# Side-chain substitutions in a minibinder against a conjugal transfer protein

The target was a conjugal transfer protein from Thermoprotei.

Target sequence: MARVDRVYQLIKLLLYVAKEEGVEVTATKLQKIFFLLEKEGGVDLGLKFTPWFFGPYSSLLQDYIDKLIEKGDVNVEEQEVKDVLSNQVVGYKRVYVLSSDFNASQDDKSIEEFFRKWVRTSRSEILNYVYRKYPEYAKYSLIRDKILGALNE

Starting minibinder sequence: MDEEFRRNQNGLLKSKGGDPAAAARVIAEFIREMREDFGEEALSNEEIRRQLSEYPDYLTEELIEEVIKLL

Here is the predicted structure of the unmutated complex.
């Protein structure tokens, strides 16, 4: 299978797994889970992750997700984040949602389980794991001290 | 440093047709996610401008201002 088609397939698999688990995938989770897939999941996609302002980042992966959105295979749902007390909008999140039928291949069962583990993991816990295990990828991070300077509890 | 970092930043800009505002939307999206997790004070507009300005070889003032406008 061509590497480009494989990346598209695996993005769709991640979003499929997230839907099954009832959890959201945003830009940060997409990038970090695919970073972990290449580092720990035994899959080489040629995404060329490098240190960036929020840890490891791949502009190639960004281009792949952008193209899936352009093609209509993935939709972006913008969700208001509201303060519980005032009910005022205090922010927005963009959630990637698979917008076409998708059937996971039996050949991808191990990757599917890898995605299930990490999609269940919160965004901040993923960042903590990544920064602690791969500190060279955190060297330009604007939040490095927040993650690595936190007291153990 | 930083040839792969520069490649990533240039790749993002290229994927947006050389449009700083479109590239800034991606960067701002990540900042907003981190504000949800770590608080706005650690990532205030002043702090973002200060830290991003430390990379003038990679980030133009125009791009940084476009990011700030979106926050």
């Amino acid at each position: 299978m061509a590497r480009v088609d494989r990346v598209y397939q695996l993005i769709k698999l991640l979003l499929y797994v997230a839907k099954e688990e009832g959890v959201e995938v945003t830009a940060t989770k997409l990038q970090k889970i695919f970073f972990l897939l290449e580092k720990e999941g035994g899959v080489d996609l040629g995404l060329k992750f490098t240190p960036w302002f929020f840890g490891p980042y791949s502009s190639l992966l960004q281009d792949y997700i952008d193209k899936l959105i352009e093609k209509g295979d993935v939709n972006v749902e913008e969700q208001e984040v509201k303060d519980v007390l005032s009910n005022q909008v205090v922010g927005y999140k963009r959630v990637y949602v698979l917008s076409s039928d998708f059937n996971a291949s039996q050949d991808d069962k191990s990757i599917e389980e890898f995605f299930r583990k990490w999609v269940r993991t919160s965004r901040s816990e993923i960042l903590n794991y990544v920064y602690r295990k791969y500190p060279e990828y955190a060297k330009y991070s604007l939040i490095r001290d927040k993650i690595l300077g936190a007291l153990n509890e | 440093m930083d040839e792969e970092f520069r490649r990533n930043q240039n790749g993002l800009l290229k994927s947006k047709g050389g449009d700083p505002a479109a590239a800034a939307r991606v960067i701002a999206e990540f900042i907003r996610e981190m504000r949800e997790d770590f608080g706005e004070e650690a990532l205030s507009n002043e702090e973002i401008r200060r830290q991003l300005s430390e990379y003038p070889d990679y980030l133009t003032e125009e791009l940084i201002e476009e990011v700030i406008k979106l926050l």

All structures and binding outcomes described here were computed, and none was measured.

## 1. F30→M + I31→V

The starting design served as the first reference. In its second helix, F30 lay against target residues A27, T28, Q31, W52, F54 and Y57, while I31 touched target F54. When both substitutions were introduced, predicted binding declined, and the reference stayed as it was.

V31 still reached target F54. M30 kept the aromatic partners but lost target A27, T28 and Q31, suggesting that a flexible chain filled this site less completely than a ring. The valine may also have contributed.

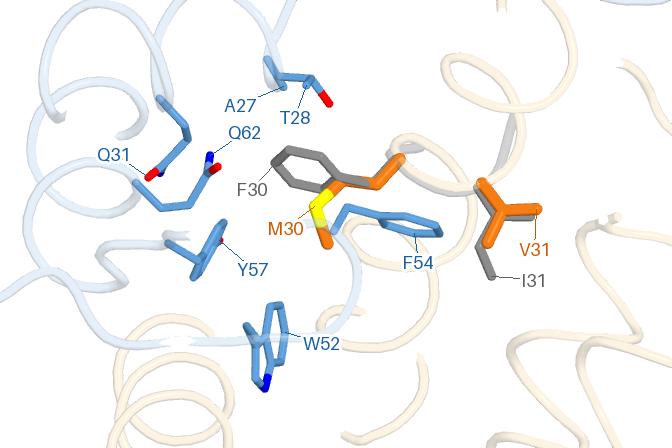
F30→M + I31→V, with old side chains in gray, new ones in orange, and target residues including W52, F54 and Y57 in blue. Here and below, any dashes link polar atoms that lie close in one sampled model; the text counts only contacts that most of the models share.

## 2. E33→H + L59→K

Binder E33, in helix 2, hydrogen-bonded to target T26 and T28 and to the backbone of A27 and T28, and formed a salt bridge with target R123. Binder L59, in a loop, rested on target F53. Under these substitutions, predicted affinity fell sharply, and neither was kept.

The mutant could not be placed reliably on the target. Losing the carboxylate and putting a charge beside an aromatic ring were both plausible causes.

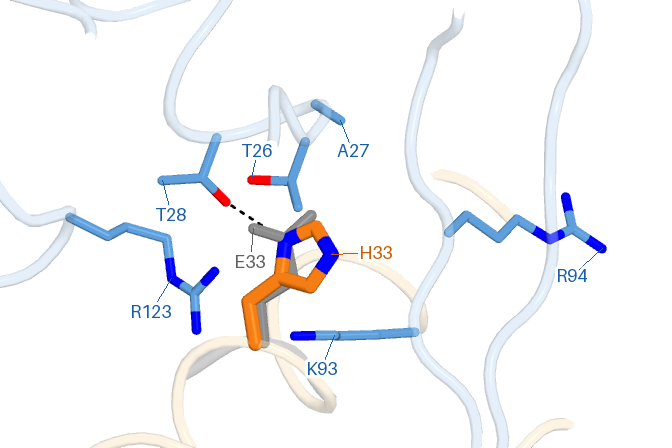
E33→H beside target T26, A27, T28 and R123.

## 3. D2→E + E36→R

Near the binder's N-terminus, D2 touched and hydrogen-bonded to target Y140. In helix 2, E36 paired with target R123. In the model, this mutant appeared far worse at binding than the reference and was dropped.

No dependable bound structure emerged. Arginine at position 36 may have turned attraction to target R123 into repulsion, although its effect was not separated from that of the longer acid at position 2.

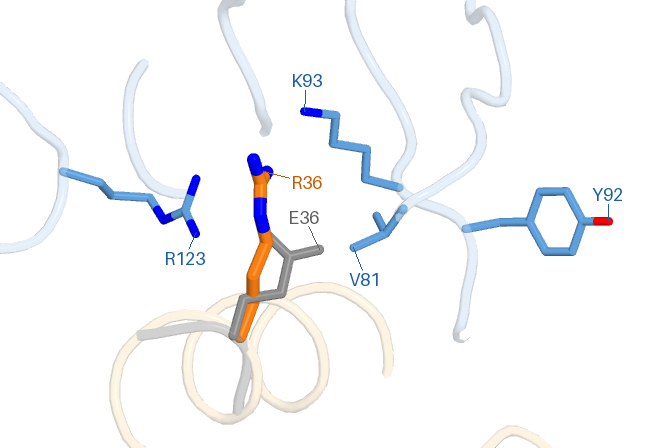
E36→R with target V81, Y92, K93 and R123.

## 4. E4→Q

Binder E4, in helix 1, leaned on target T50. With glutamine in its place, computed affinity roughly matched the reference, so E4 stayed.

Q4 touched target T50 and P51 and hydrogen-bonded to T50 through its own backbone, while binder N8 lost a hydrogen bond to target S59. The negative charge seemed dispensable in this setting.

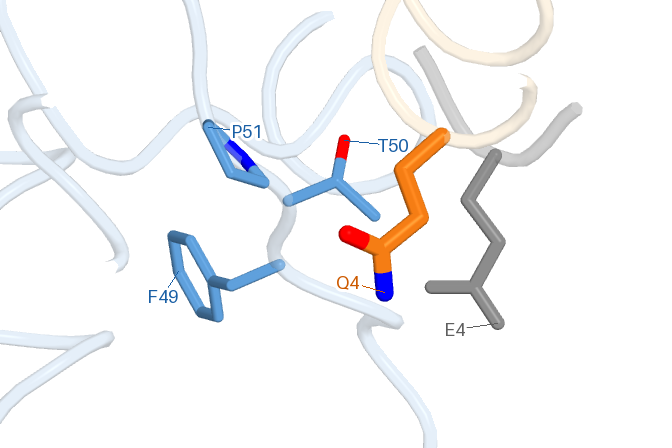
E4→Q next to target F49, T50 and P51.

## 5. E33→M

This substitution put an uncharged side chain in place of the binder glutamate that engaged target T26, A27, T28 and R123. Predicted binding went down steeply, and the reference was retained.

The model found no convincing arrangement for the complex. Because E33 alone had changed, the loss could be assigned to this position. Methionine has similar reach but cannot reproduce a carboxylate's hydrogen bonds or salt bridge, which probably explained the result.

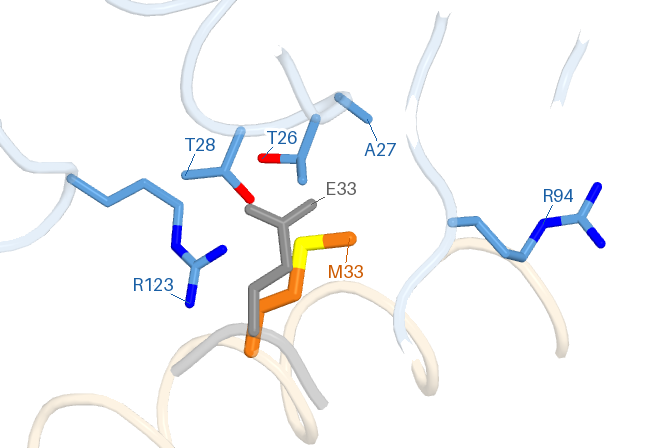
E33→M among target T26, A27, T28, R94 and R123.

## 6. L12→K + L52→R

Binder L12, in helix 1, only grazed target Y57, S59 and Q62, while L52, in helix 3, sat against target F53. When both leucines gave way to basic residues, modelled binding declined, and the pair was discarded.

K12 just brushed target S59, and R52 made no lasting contact. Binder N8 also lost hydrogen bonds to target Y57 and S59. New contacts from binder V26 and Q51 apparently did not make up for these losses, but the cost could not be divided between the substitutions.

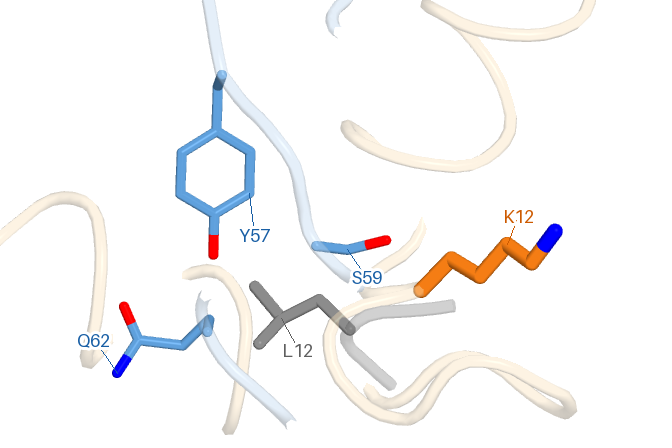
L12→K near target Y57, S59 and Q62.

## 7. F30→K + D37→E

Both positions lay in binder helix 2, where F30 filled the site lined by target W52, F54 and Y57, and D37 formed a salt bridge with target R123. Under this pair, expected affinity went far down, leaving the reference unchanged.

The bound geometry was too uncertain to read. Since D37→E preserved the charge, the likelier cause was lysine at position 30: burying a charged amine among aromatic rings means stripping away its water.

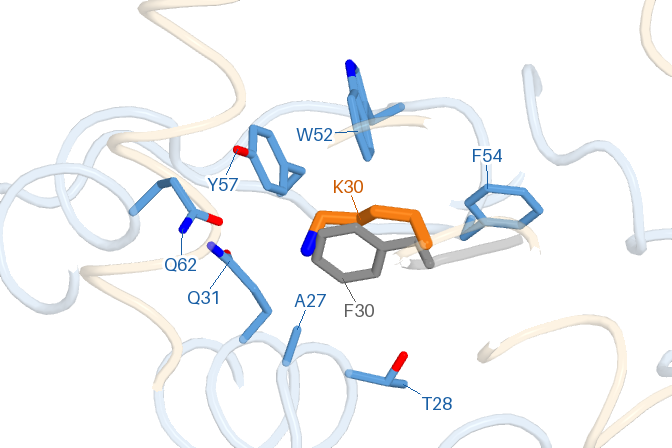
F30→K laid onto the earlier design's pose, with target residues including W52, F54 and Y57.

## 8. Q9→L + I31→L

Binder Q9, in helix 1, hydrogen-bonded to target W52, and I31, in helix 2, touched target F54. In the model, the two leucines appeared to make the design better at binding. This mutant became the reference.

L9 lay against target W52, and L31 reached target L142 as well as F54. Binder N8 exchanged its hydrogen bonds to target Y57 and S59 for one to the P51 backbone and contact with W52, while binder E4 gained a salt bridge to target K139. Fuller coverage of the hydrophobic surface was a reasonable explanation, though neither leucine was tested alone.

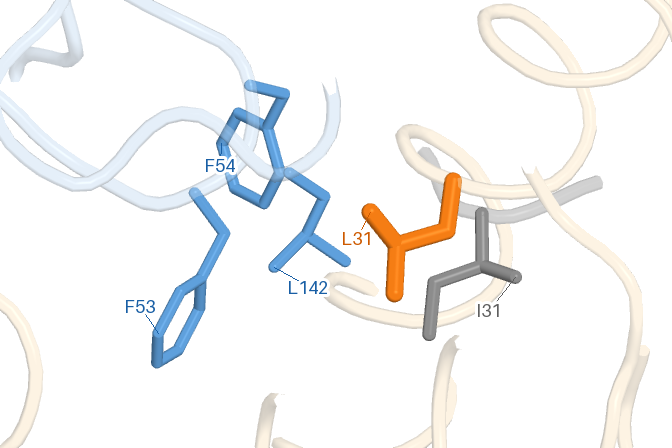
I31→L with target F53, F54 and L142.

## 9. L52→F

In the new reference, binder L52 contacted target F53 and L142. For the phenylalanine mutant, predicted affinity decreased, so leucine remained.

F52 touched the same partners, but helix 1 lost interactions with target K139, P51 and W52. The larger ring may have shifted the binder's seating, which would explain how a substitution in one helix disturbed another.

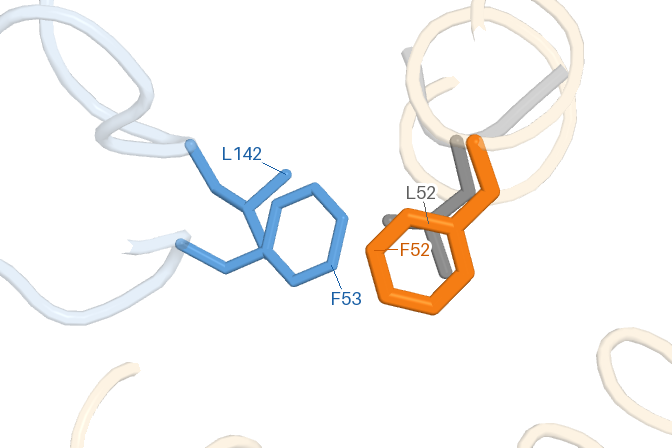
L52→F beside target F53 and L142.

## 10. L12→K

Binder L12 now rested on target W52. With lysine there, computed binding dropped heavily, and the substitution was not adopted.

No trustworthy pose was obtained. A charge probably suited this hydrophobic contact poorly. Mutant 6 had included the same substitution with a milder decline, perhaps because L12 was only marginally involved in the starting interface. The cost of a substitution can depend on the surrounding design.

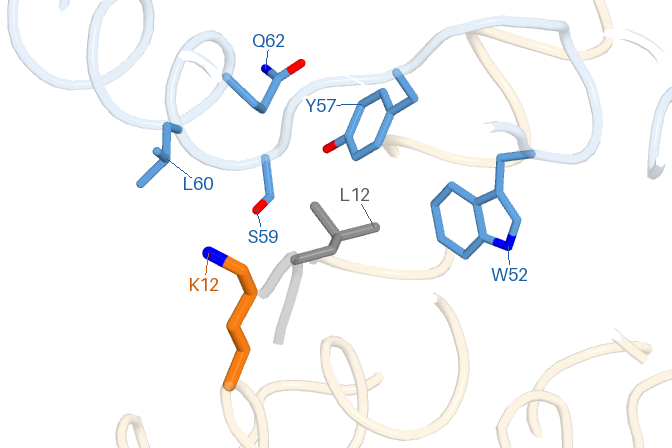
L12→K superimposed on the earlier design's pose, near target W52, Y57, S59 and Q62.

## 11. E33→R

Binder E33 still held its hydrogen bonds to target T26, A27 and T28 and its salt bridge with R123. When arginine was introduced here, predicted binding declined severely, and E33 was kept.

The model could not settle on a complex. Arginine donates hydrogen bonds where glutamate accepts them, and it would bring a positive charge toward target R123, so it probably failed in both roles.

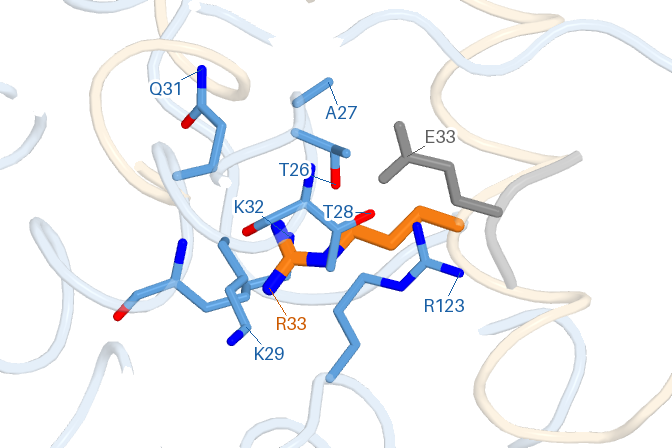
E33→R laid onto the earlier design's pose, with target residues including T26, T28, K32 and R123.

## 12. N8→V

Binder N8, in helix 1, hydrogen-bonded to target T50 and the P51 backbone while touching W52 and Y57. Under N8→V, modelled affinity went down, and the reference stood.

V8 contacted target T50, W52 and Y57 without hydrogen bonding, and contacts elsewhere with target A27, Q62 and D63 disappeared. Nonpolar contact alone seemed an inadequate replacement for the amide.

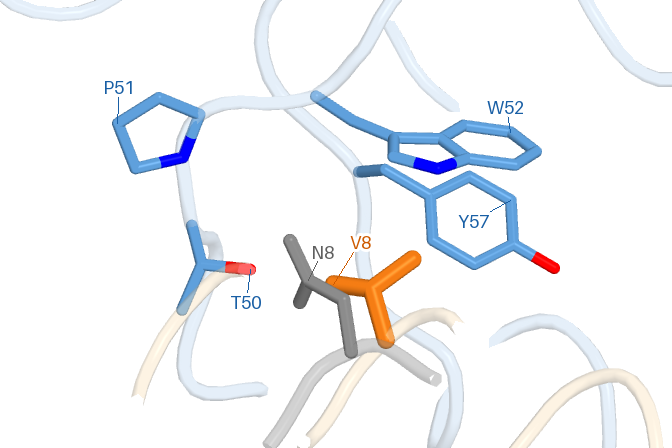
N8→V among target T50, P51, W52 and Y57.

## 13. F30→Q

The ring of binder F30 spanned target A27, T28, Q31, F54 and Y57. In the model, glutamine appeared to leave the design much worse at binding, and it was not carried forward.

Q30 hydrogen-bonded to target W52 but kept only F54 of the former partners. Together with the methionine and lysine mutants, this suggested that the site needed a broad hydrophobic face, for which a new hydrogen bond was poor compensation.

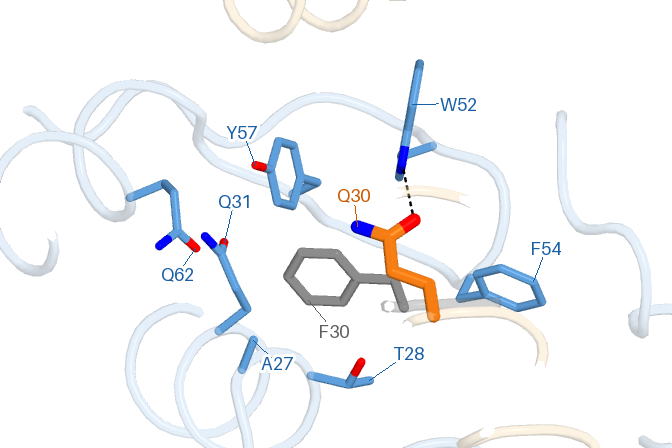
F30→Q with target A27, T28, Q31, W52, F54 and Y57.

## 14. E33→L + L52→R

Binder E33 engaged target T26, A27, T28 and R123, while binder L52 covered target F53 and L142. For this double mutant, predicted affinity decreased greatly relative to the reference, and both substitutions were set aside.

L33 touched target T26 and K93 but made none of the glutamate's polar interactions. R52 again found no stable partner, and binder I48 and Q51 lost interactions with target L142. The earlier single substitutions suggested that losing E33 could account for much of the decline.

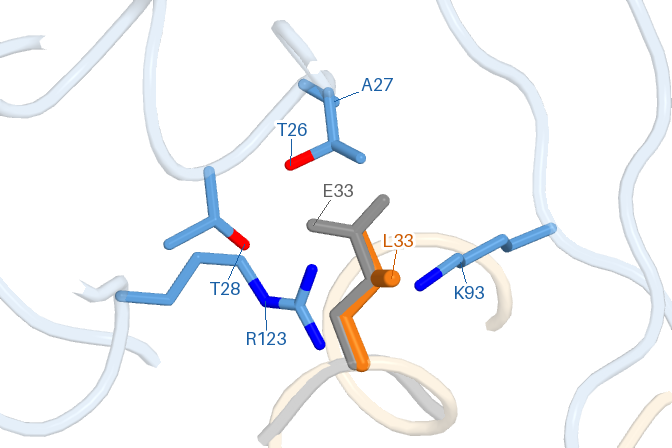
E33→L near target T26, A27, T28, K93 and R123.

## 15. F5→I

Binder F5, in helix 1, lay against target W52, F53 and Y140. With isoleucine there, predicted binding went up. This mutant, which also carried L9 and L31, became the reference.

I5 kept target F53 and Y140 but gave up W52, while neighboring binder E4 gained contact and a hydrogen bond with target Y140. The smaller side chain may have let the start of the helix settle more comfortably against that tyrosine.

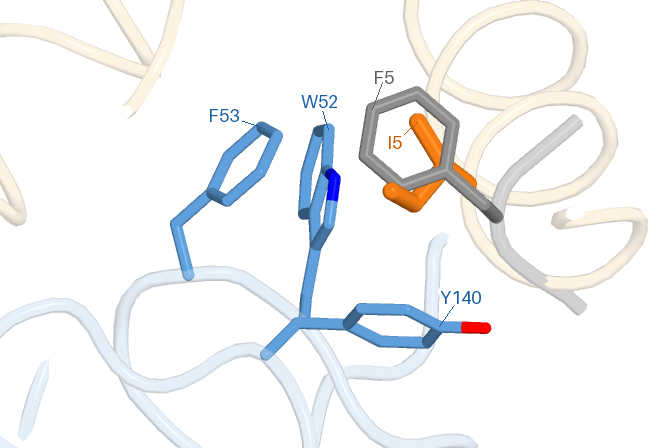
F5→I beside target W52, F53 and Y140.

## 16. R7→L + N8→M

In binder helix 1, R7 only skimmed target T50, whereas N8 hydrogen-bonded to T50 and the P51 backbone. When both substitutions entered the reference, computed binding declined sharply, and neither was retained.

L7 had no consistent target contact. M8 touched target W52 and Y57 without the hydrogen bonds, and binder D2 and E4 lost theirs to target Y140. As with valine, removing the amide probably hurt, although R7→L may have added to the damage.

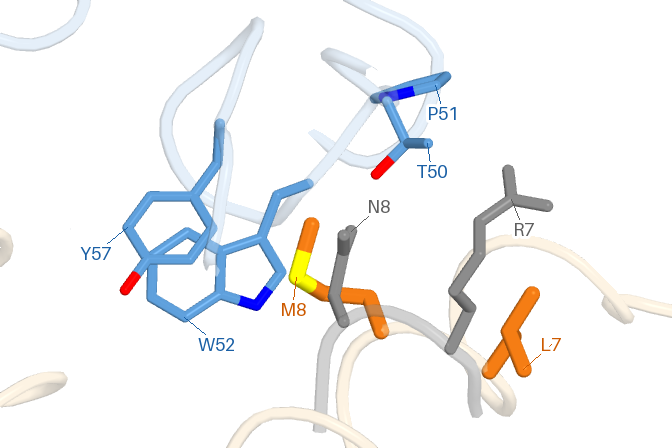
R7→L + N8→M with target T50, P51, W52 and Y57.

## The final design and what the predictions favored

The best design was mutant 15, carrying F5→I + Q9→L + I31→L. It was predicted to bind far better than the starting design, with a confidently modelled interface.

Final sequence: MDEEIRRNLNGLLKSKGGDPAAAARVIAEFLREMREDFGEEALSNEEIRRQLSEYPDYLTEELIEEVIKLL

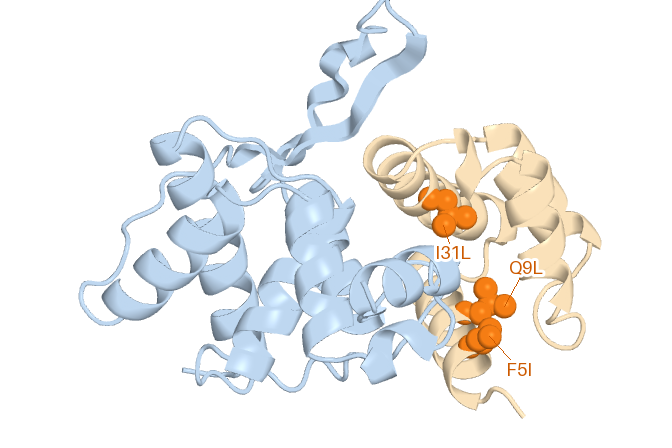
The final complex, with the target in pale blue, the binder in pale orange, and the side chains from F5→I + Q9→L + I31→L as orange spheres.

The predictions favored a binder anchored through helix 2, with phenylalanine at position 30 against target F54 and Y57, and glutamate at 33 linking target T26, A27 and T28 with R123. Every mutant that altered either position fared worse. Binder E36 and D37 also paired with target R123, though neither was changed alone. Binder M34 and F38 covered target L127 and I143 but were never varied.

Around the target's W52, F53, F54, Y140 and L142, the predictions favored medium-sized aliphatic side chains: isoleucine at binder position 5, leucine at 12 and 52, and the jointly introduced leucines at 9 and 31, although L9 was not a clear contact in the final model. Position 8 did best with its hydrogen-bonding asparagine, while position 4 tolerated glutamine.

The predictions argued against positive charges on the hydrophobic face or opposite target R123, a bulkier ring at binder position 52, and nonpolar replacements for binder N8 or E33.